Engineer: The target is L-2-amino-thiazoline-4-carboxylic acid hydrolase from unclassified Deltaproteobacteria.

Target sequence: MASQDTNQSRRLTTSWWGDVKLALLTSWIGFWLLVGQLGFFAALGTIVQLKWRRLKGQPFAALPAPQSPREAASRKQSADAFVLYDVLSTRLGADRAYALVEQIVVEAGVRFMELVVPPIEKSEYDGLSDEERRAKLAGIAAGFPNIEVDGLQASAEVLSFNVVRCDFNQLGEAIERTQVSPAFCACDAVFFEQKRPEVSFERPHTLSTGSPHCDFCFRWRT

Starting minibinder: NDFEEMMKERMDEMEKIAEKIDEFMEELEEGDDDDEEIEEKIKEFFKKIMEELYKIMFDFLKDYFGLDDEDAEIITKFFLIVFLL

The predicted pose of the binder on its target:
């Protein structure tokens, strides 16, 4: 066994480069999506405005310091989307700005979720007790670092839980940009349909649309 | 249609870079390198990635906009500063 310090250093370096890869891929996709809607030079101008506003501390500078590492991480993950919405709204109006932000956020979110959400394959669940199924479901919920859940329920047929708090919705409320928060939710259905094909995903209610919780429900497709 | 083809090309280019990042991470995990060797490898890899991003954008600007070398170089350098900041 290599020394714990050596192994920890390698894992931290690898995790950091994984984050760099993700940031590079998602930023590249975001830029070219902007080019498609705005043209090359307007897209370049948009990212200049985005970077400048972020340097000035937008969108969260007026908020109190984050109260936890989780909130700090959620601020980092969402800041660009909130600022980009503001920059694009000026140029395109609110509806087109939202649509483009949603498209970019979905592309980034699907790639992030593939890294953090475990596989959901029926062969891994067959033969388990309901308690063991619930433990695996907790692992799925843990892949969403920005949420708090309750009501984990698992059977041979259905896996479900409620999201009772979402950092992205809370942050949208705090900066009076709740119209942006649904973009972060939009990637869930896209992700499960594309990357977890053995389950159907239903979530008819969300915090971002005014419900008291988001009701995640997975059923096996077979 | 032309946009979809352009997007596919831009995605293919970045996926190749992502593959090189994956290979680099594998080398770091499997190596016996000391800290100085790791630092040198990171520096060389970063330079390689920057050169590839430069070439991709420079060639795009010349091909798509017909810019001369001087204009393409200026805009490419500016893009890289903003993109990576």
């Amino acid at each position: 066994m290599a020394s714990q310090d050596t192994n920890q250093s390698r894992r931290l370096t690898t995790s950091w480069w994984g984050d760099v890869k993700l940031a590079l891929l998602t930023s590249w996709i975001g830029f070219w999506l902007l080019v498609g809607q705005l043209g090359f030079f307007a897209a370049l101008g948009t990212i200049v405005q985005l970077k400048w506003r972020r340097l000035k501390g937008q969108p969260f500078a007026a908020l109190p310091a984050p109260q936890s590492p989780r909130e700090a991480a959620s601020r980092k993950q969402s800041a660009d989307a909130f600022v980009l919405y503001d920059v694009l709204s000026t140029r395109l109006g609110a509806d087109r700005a939202y649509a483009l932000v949603e498209q970019i956020v979905v592309e980034a979110g699907v790639r992030f979720m593939e890294l953090v959400v475990p596989p959901i394959e029926k062969s891994e669940y067959d033969g388990l007790s309901d308690e063991e199924r619930r433990a695996k479901l907790a692992g799925i919920a843990a892949g969403f670092p920005n949420i708090e859940v309750d009501g984990l329920q698992a059977s041979a047929e259905v896996l479900s839980f409620n999201v009772v708090r979402c950092d992205f919705n809370q942050l949208g409320e705090a900066i009076e940009r709740t119209q942006v928060s649904p973009a972060f939710c939009a990637c869930d259905a896209v992700f499960f349909e594309q990357k977890r094909p053995e389950v159907s995903f239903e979530r008819p209610h969300t915090l971002s649309t005014g419900s008291p919780h988001c009701d995640f429900c997975f059923r096996w497709r077979t | 249609n032309d946009f979809e083809e352009m997007m596919k090309e831009r995605m293919d280019e970045m996926e190749k870079i992502a593959e090189k990042i994956d290979e680099f991470m594998e080398e770091l995990e499997e190596g016996d390198d000391d800290d100085e060797e790791i630092e040198e490898k990171i520096k060389e890899f970063f330079k390689k990635i920057m050169e590839e991003l430069y070439k991709i954008m420079f060639d795009f600007l010349k091909d798509y906009f017909g810019l001369d070398d001087e204009d393409a170089e200026i805009i490419t350098k500016f893009f890289l500063i903003v993109f990576l900041l």

All structures and effects of edits are computed predictions, not measurements.

The first mutant makes four binder edits: Arg10→Tyr, Ile75→Val, Phe79→Tyr and Phe83→His. What happens?

Analyst: On the target, Arg10 touches Trp28 and Trp32, Ile75 meets Phe40 and Phe41, and both phenylalanines press against Trp28 and its neighbours. The mutant is predicted to be severely damaging, with no reliable placement of the binder. Adding polar groups to an aromatic patch may be costly, but no single edit can be blamed.

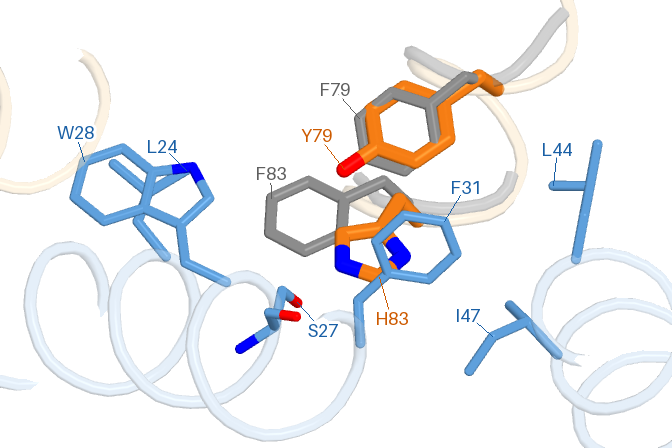
Binder edits Phe83→His and Phe79→Tyr near target Trp28 and Phe31, with old side chains gray, new ones orange and target residues blue. Dashes in these pictures mark polar contacts in a single prediction; a bond that most other predictions lack is treated as absent in the text.

Engineer: What about Asp35→Glu and Ile38→Glu in the binder's second helix?

Analyst: Neither original residue has a lasting target contact. The predicted effect is positive, and this becomes the working design. The glutamates make no lasting contact either, although binder Phe3 gains one with target Leu33. The contacts do not readily explain the improvement.

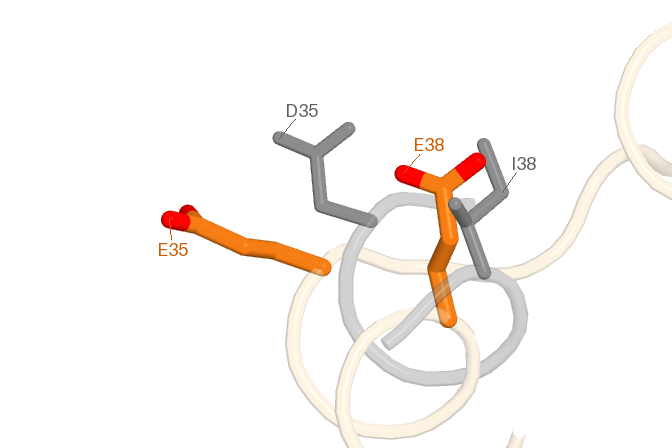
Binder edits Asp35→Glu and Ile38→Glu, with no target residue near enough to draw.

Engineer: How do Met14→Trp, Phe24→Trp, Met25→Trp and Ile56→Glu fare?

Analyst: Met14 lies against target Leu24, Leu25 and Trp28. Phe24 and Met25 touch target Trp17, and Ile56 touches Trp28. These edits are expected to hurt badly. Positions 14, 25 and 56 keep those partners, but position 24 disengages, and binder Arg10 and Ala18 lose packing. The bulky rings may crowd the first helix, or glutamate may suit target Trp28 poorly.

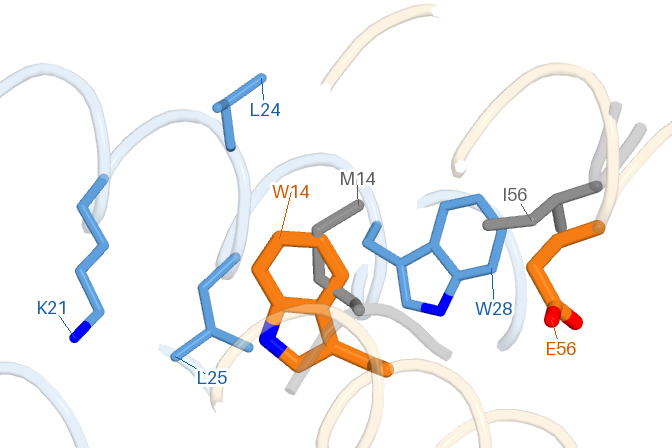
Binder edits Met14→Trp and Ile56→Glu beside target Leu24, Leu25 and Trp28.

Engineer: And Arg10→Gln with Ile42→Ser?

Analyst: Binder Arg10 rests on target Trp28 and Trp32, with a backbone hydrogen bond to Trp28, while Ile42 touches target Trp17. The pair is predicted to be advantageous and joins the working design. Gln10 preserves the arginine's contacts, and Ser42 adds a hydrogen bond to Trp17 while still touching it. Either that bond or removing a charge beside the rings could account for the gain.

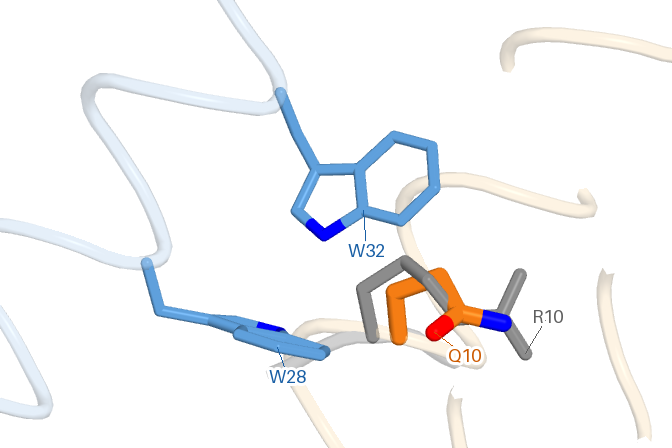
Binder edit Arg10→Gln beside target Trp28 and Trp32.

Engineer: What do Met11→Tyr and Leu28→Ile do in the first helix?

Analyst: Met11 contacts target Trp28 and Ile29, while Leu28 grazes target Arg10, Thr13 and Trp17. The edits are predicted to be tolerated, with no clear change, and are not kept. Tyr11 trades Trp28 for Trp32. Ile28 meets target Thr14 and Arg10, making a backbone hydrogen bond with the latter. New contacts evidently need not bring a net benefit.

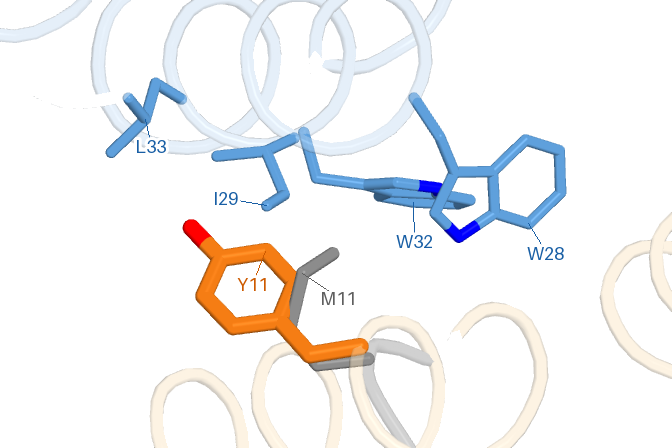
Binder edit Met11→Tyr among target Trp28, Ile29, Trp32 and Leu33.

Engineer: Suppose Met11→Tyr comes with Met7→Lys, Phe46→Met and Ile75→Thr?

Analyst: Met11 sits as before. On the target, Met7 covers Trp32 and Leu33, Phe46 touches Trp17, and Ile75 meets Phe40 and Phe41. This mutant is predicted to stabilize the complex and becomes the working design. Tyr11 now hydrogen-bonds to target Glu107, binder Glu15 forms a salt bridge with target Arg111, and Met46 reaches target Trp16 as well as Trp17. Lys7 keeps only Trp32, and Thr75 just brushes its partners. The new polar links may outweigh the lost packing, though the edits' contributions cannot be separated.

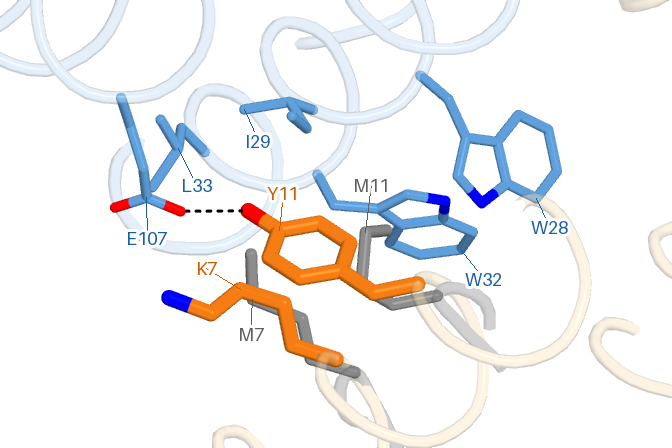
Binder edits Met11→Tyr and Met7→Lys near target Ile29, Trp32 and Glu107.

Engineer: What comes of Met14→Arg and Phe78→Tyr?

Analyst: Met14 nestles among target Leu24, Leu25 and Trp28, and Phe78, in the third helix, lies on target Leu44 and Val48. The predicted effect is strongly negative, and no dependable arrangement emerges. Both sites are hydrophobic, so burying a charge or a hydroxyl probably carries a penalty for shedding water.

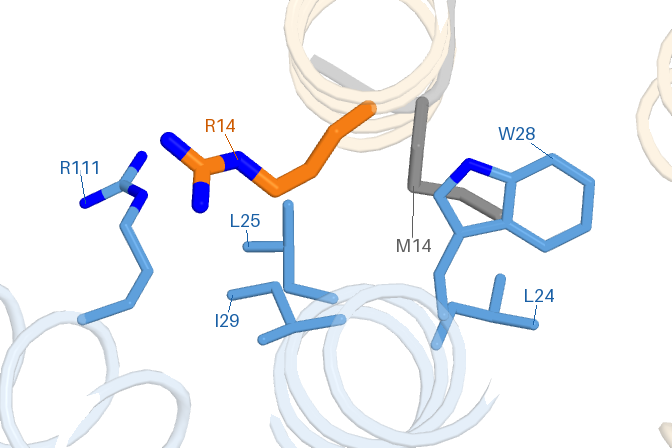
Binder edit Met14→Arg, overlaid on the working design's pose near target Leu24, Leu25 and Trp28.

Engineer: How about Gln10→Tyr, Glu15→Met, Ile21→Asp and Leu61→Ile?

Analyst: On the target, Gln10 touches Trp28 and Trp32, Glu15 pairs with Arg111, Ile21 contacts Trp17 and Lys21, and Leu61 meets Phe40. The set is predicted to diminish binding sharply, leaving the new contacts too uncertain to describe. Methionine cannot keep the salt bridge, and aspartate puts a charge at a packing site, so there are several plausible causes.

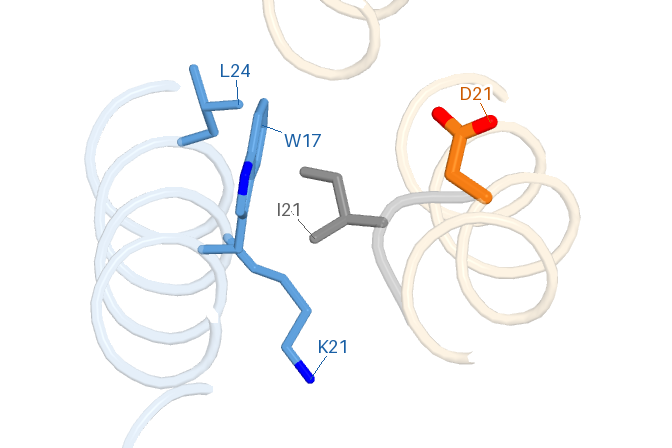
Binder edit Ile21→Asp, overlaid on the working design's pose beside target Trp17, Lys21 and Leu24.

Engineer: What is the effect of Glu29→Ser and Phe83→Glu?

Analyst: Glu29 only skims target Thr14, whereas Phe83 sits against target Ser27 and Trp28. The pair is expected to hurt. Ser29 has no persistent contact, Glu83 retains only Ser27, and binder Met57 also loses Trp28. Thinner hydrophobic cover over that tryptophan is a likely explanation.

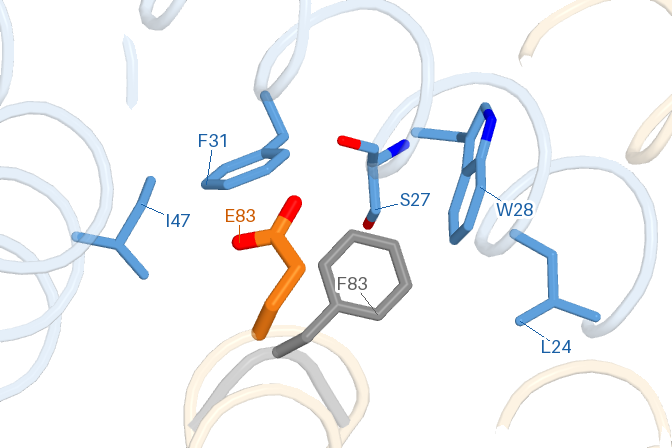
Binder edit Phe83→Glu near target Ser27, Trp28 and Phe31.

Engineer: And Gln10→His with Leu28→Glu?

Analyst: Gln10 lies against target Trp28 and Trp32, and Leu28 lightly touches target Arg10, Thr13, Thr14 and Trp17. This mutant is predicted to destabilize the complex. His10 keeps the glutamine's contacts, but Glu28 grazes only Thr14. Binder Tyr11 loses Trp32, and binder Glu38 loses a salt bridge it has by now formed with target Arg10. These indirect losses may contribute.

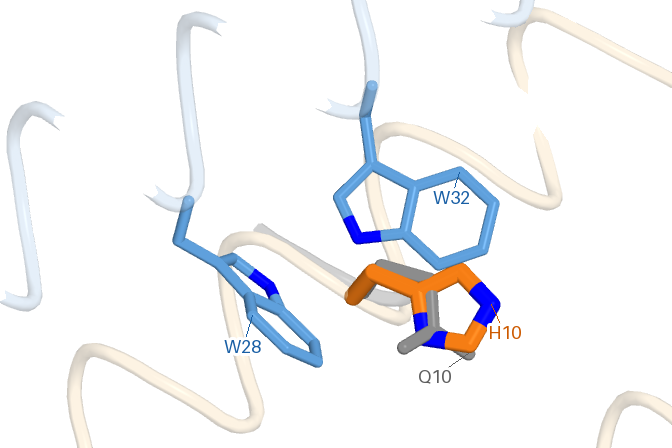
Binder edit Gln10→His beside target Trp28 and Trp32.

Engineer: What happens with Met6→Phe, Glu15→Tyr, Thr75→Met and Phe79→Met?

Analyst: On the target, Met6 touches Trp32, Glu15 pairs with Arg111, Thr75 brushes Phe40 and Phe41, and Phe79 spans Trp28 and Phe31. The combination is predicted to be very damaging. Phe6 keeps Trp32, Tyr15 replaces the salt bridge with a hydrogen bond and packing, and Met75 skims target Leu44. Met79 swaps Trp28 for Phe40, while binder Met57 loses Trp32 and Phe40. A rearranged aromatic cluster or the missing charge pair could be responsible.

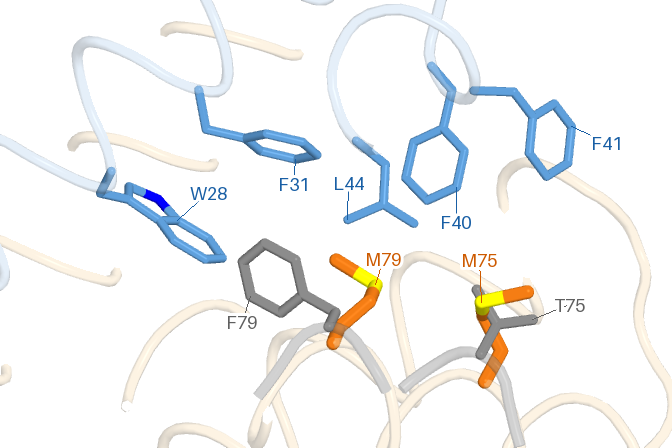
Binder edits Phe79→Met and Thr75→Met among target Trp28, Phe31, Phe40 and Leu44.

Engineer: How do Glu15→Asp, Phe24→Trp, Glu29→Gln and Phe79→Leu compare?

Analyst: Glu15 and Phe79 start as just described, Phe24 touches target Trp17, and Glu29 grazes target Thr14. The predicted effect is heavily negative. Asp15 keeps the salt bridge and Gln29 stays peripheral, but Trp24 loses Trp17, and Leu79 leaves target Trp28 to lie on Phe31, Phe40 and Leu44. Both methionine and leucine lose Trp28, suggesting that position 79 needs its ring to reach it.

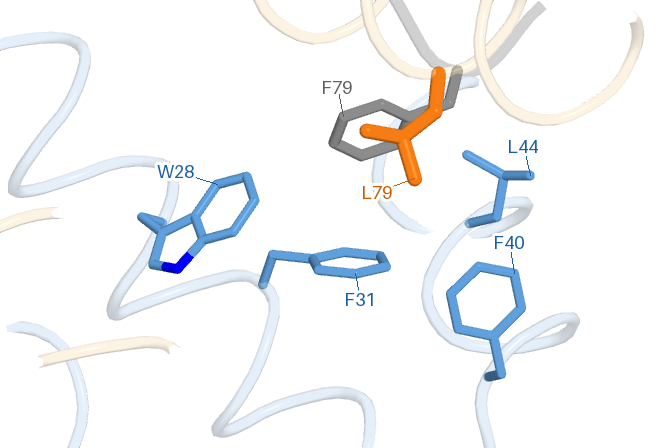
Binder edit Phe79→Leu among target Trp28, Phe31, Phe40 and Leu44.

Engineer: What about Met6→Gln and Ile21→Gln?

Analyst: Met6 rests on target Trp32, and Ile21 on target Trp17 and Lys21. The edits are predicted to diminish binding greatly. Gln6 disengages, while Gln21 keeps both partners and hydrogen-bonds to the Trp17 backbone. Binder Tyr11, Ala18 and Asp22 lose packing, although Phe3 and Leu53 gain some. The added bond apparently cannot make up for replacing two hydrophobic side chains.

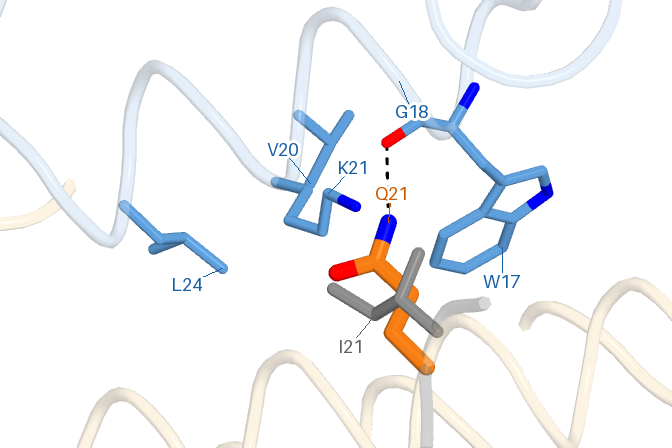
Binder edit Ile21→Gln near target Trp17 and Lys21.

Engineer: And Phe24→Trp with Leu84→Ala?

Analyst: Phe24 contacts target Trp17, and Leu84 hardly reaches target Leu24. This mutant is predicted to be tolerated but about level with the working design, which stays. Trp24 holds Trp17 this time, and Ala84 has no lasting contact. Binder Ser42 loses Trp17, while Thr75 and Phe83 gain packing, so the changes may cancel.

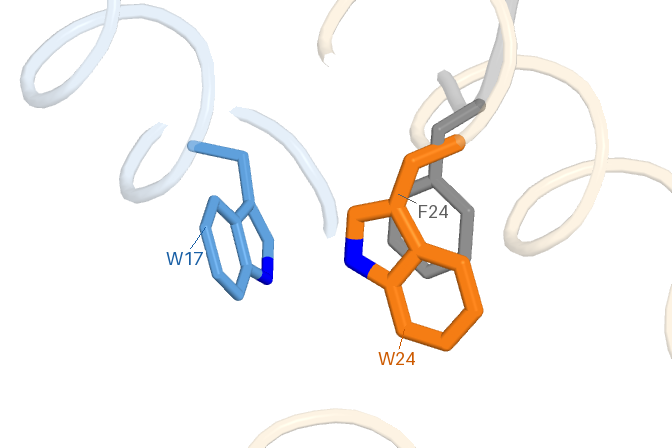
Binder edit Phe24→Trp beside target Trp17.

Engineer: What do Lys7→Arg and Met14→Arg do?

Analyst: Lys7 touches target Trp32, and Met14 lies against target Leu24, Leu25 and Trp28. They are expected to hurt severely, and the binder cannot be placed with confidence. Since the edit at position 7 preserves charge and both Arg14 mutants fare so poorly, charge in Met14's hydrophobic site is the likelier cause, though that edit never appears alone.

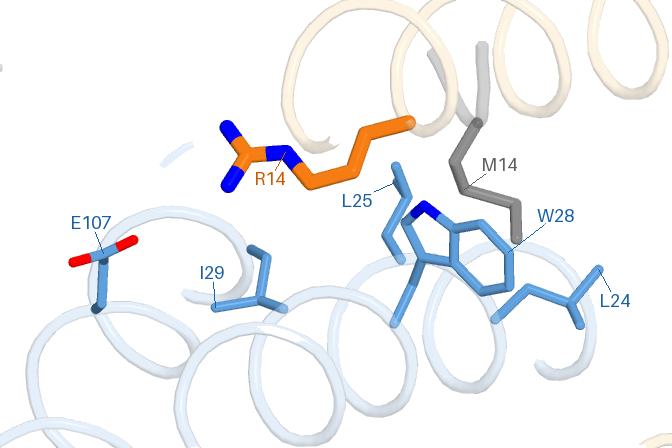
Binder edit Met14→Arg, overlaid on the working design's pose near target Leu24, Leu25, Trp28 and Ile29.

Engineer: Which design is best overall?

Analyst: The sixth mutant, carrying Met7→Lys, Arg10→Gln, Met11→Tyr, Asp35→Glu, Ile38→Glu, Ile42→Ser, Phe46→Met and Ile75→Thr. Together these are predicted to boost binding greatly over the start, with a confidently modelled interface.

Its sequence: NDFEEMKKEQYDEMEKIAEKIDEFMEELEEGDDDEEEEEEKSKEFMKKIMEELYKIMFDFLKDYFGLDDEDAEITTKFFLIVFLL

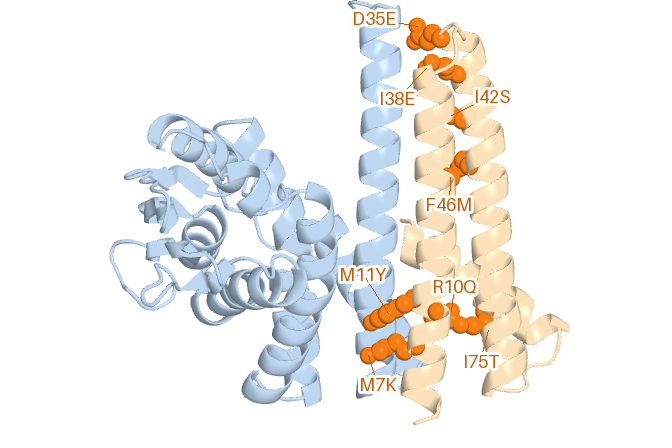
The whole final complex, with the target pale blue, the binder pale orange and side chains that differ from the start as orange spheres.

Engineer: What does this target want from a binder?

Analyst: The predictions favor hydrophobic cover for its helical aromatic residues, especially Trp17, Trp28, Trp32 and Phe40. On the binder, that means methionine at 6 and 14, isoleucine at 21 and phenylalanine at 78, 79 and 83, supported by Met57, Phe60 and Phe65.

Around that core, they favor polar side chains with partners: Tyr11 with target Glu107, Glu15 with target Arg111, Ser42 with target Trp17, and Glu35 and Glu38 with target Ser9 and Arg10 in the final complex. Neutral glutamine suits binder position 10.

They disfavor mutants that put charge at 14, 21 or 83, replace the phenylalanine at 79, or load the first helix with several tryptophans. Because every mutant combines edits, these preferences remain inferences, but overall the predictions favor adding polar links at the edges while keeping the hydrophobic core covered.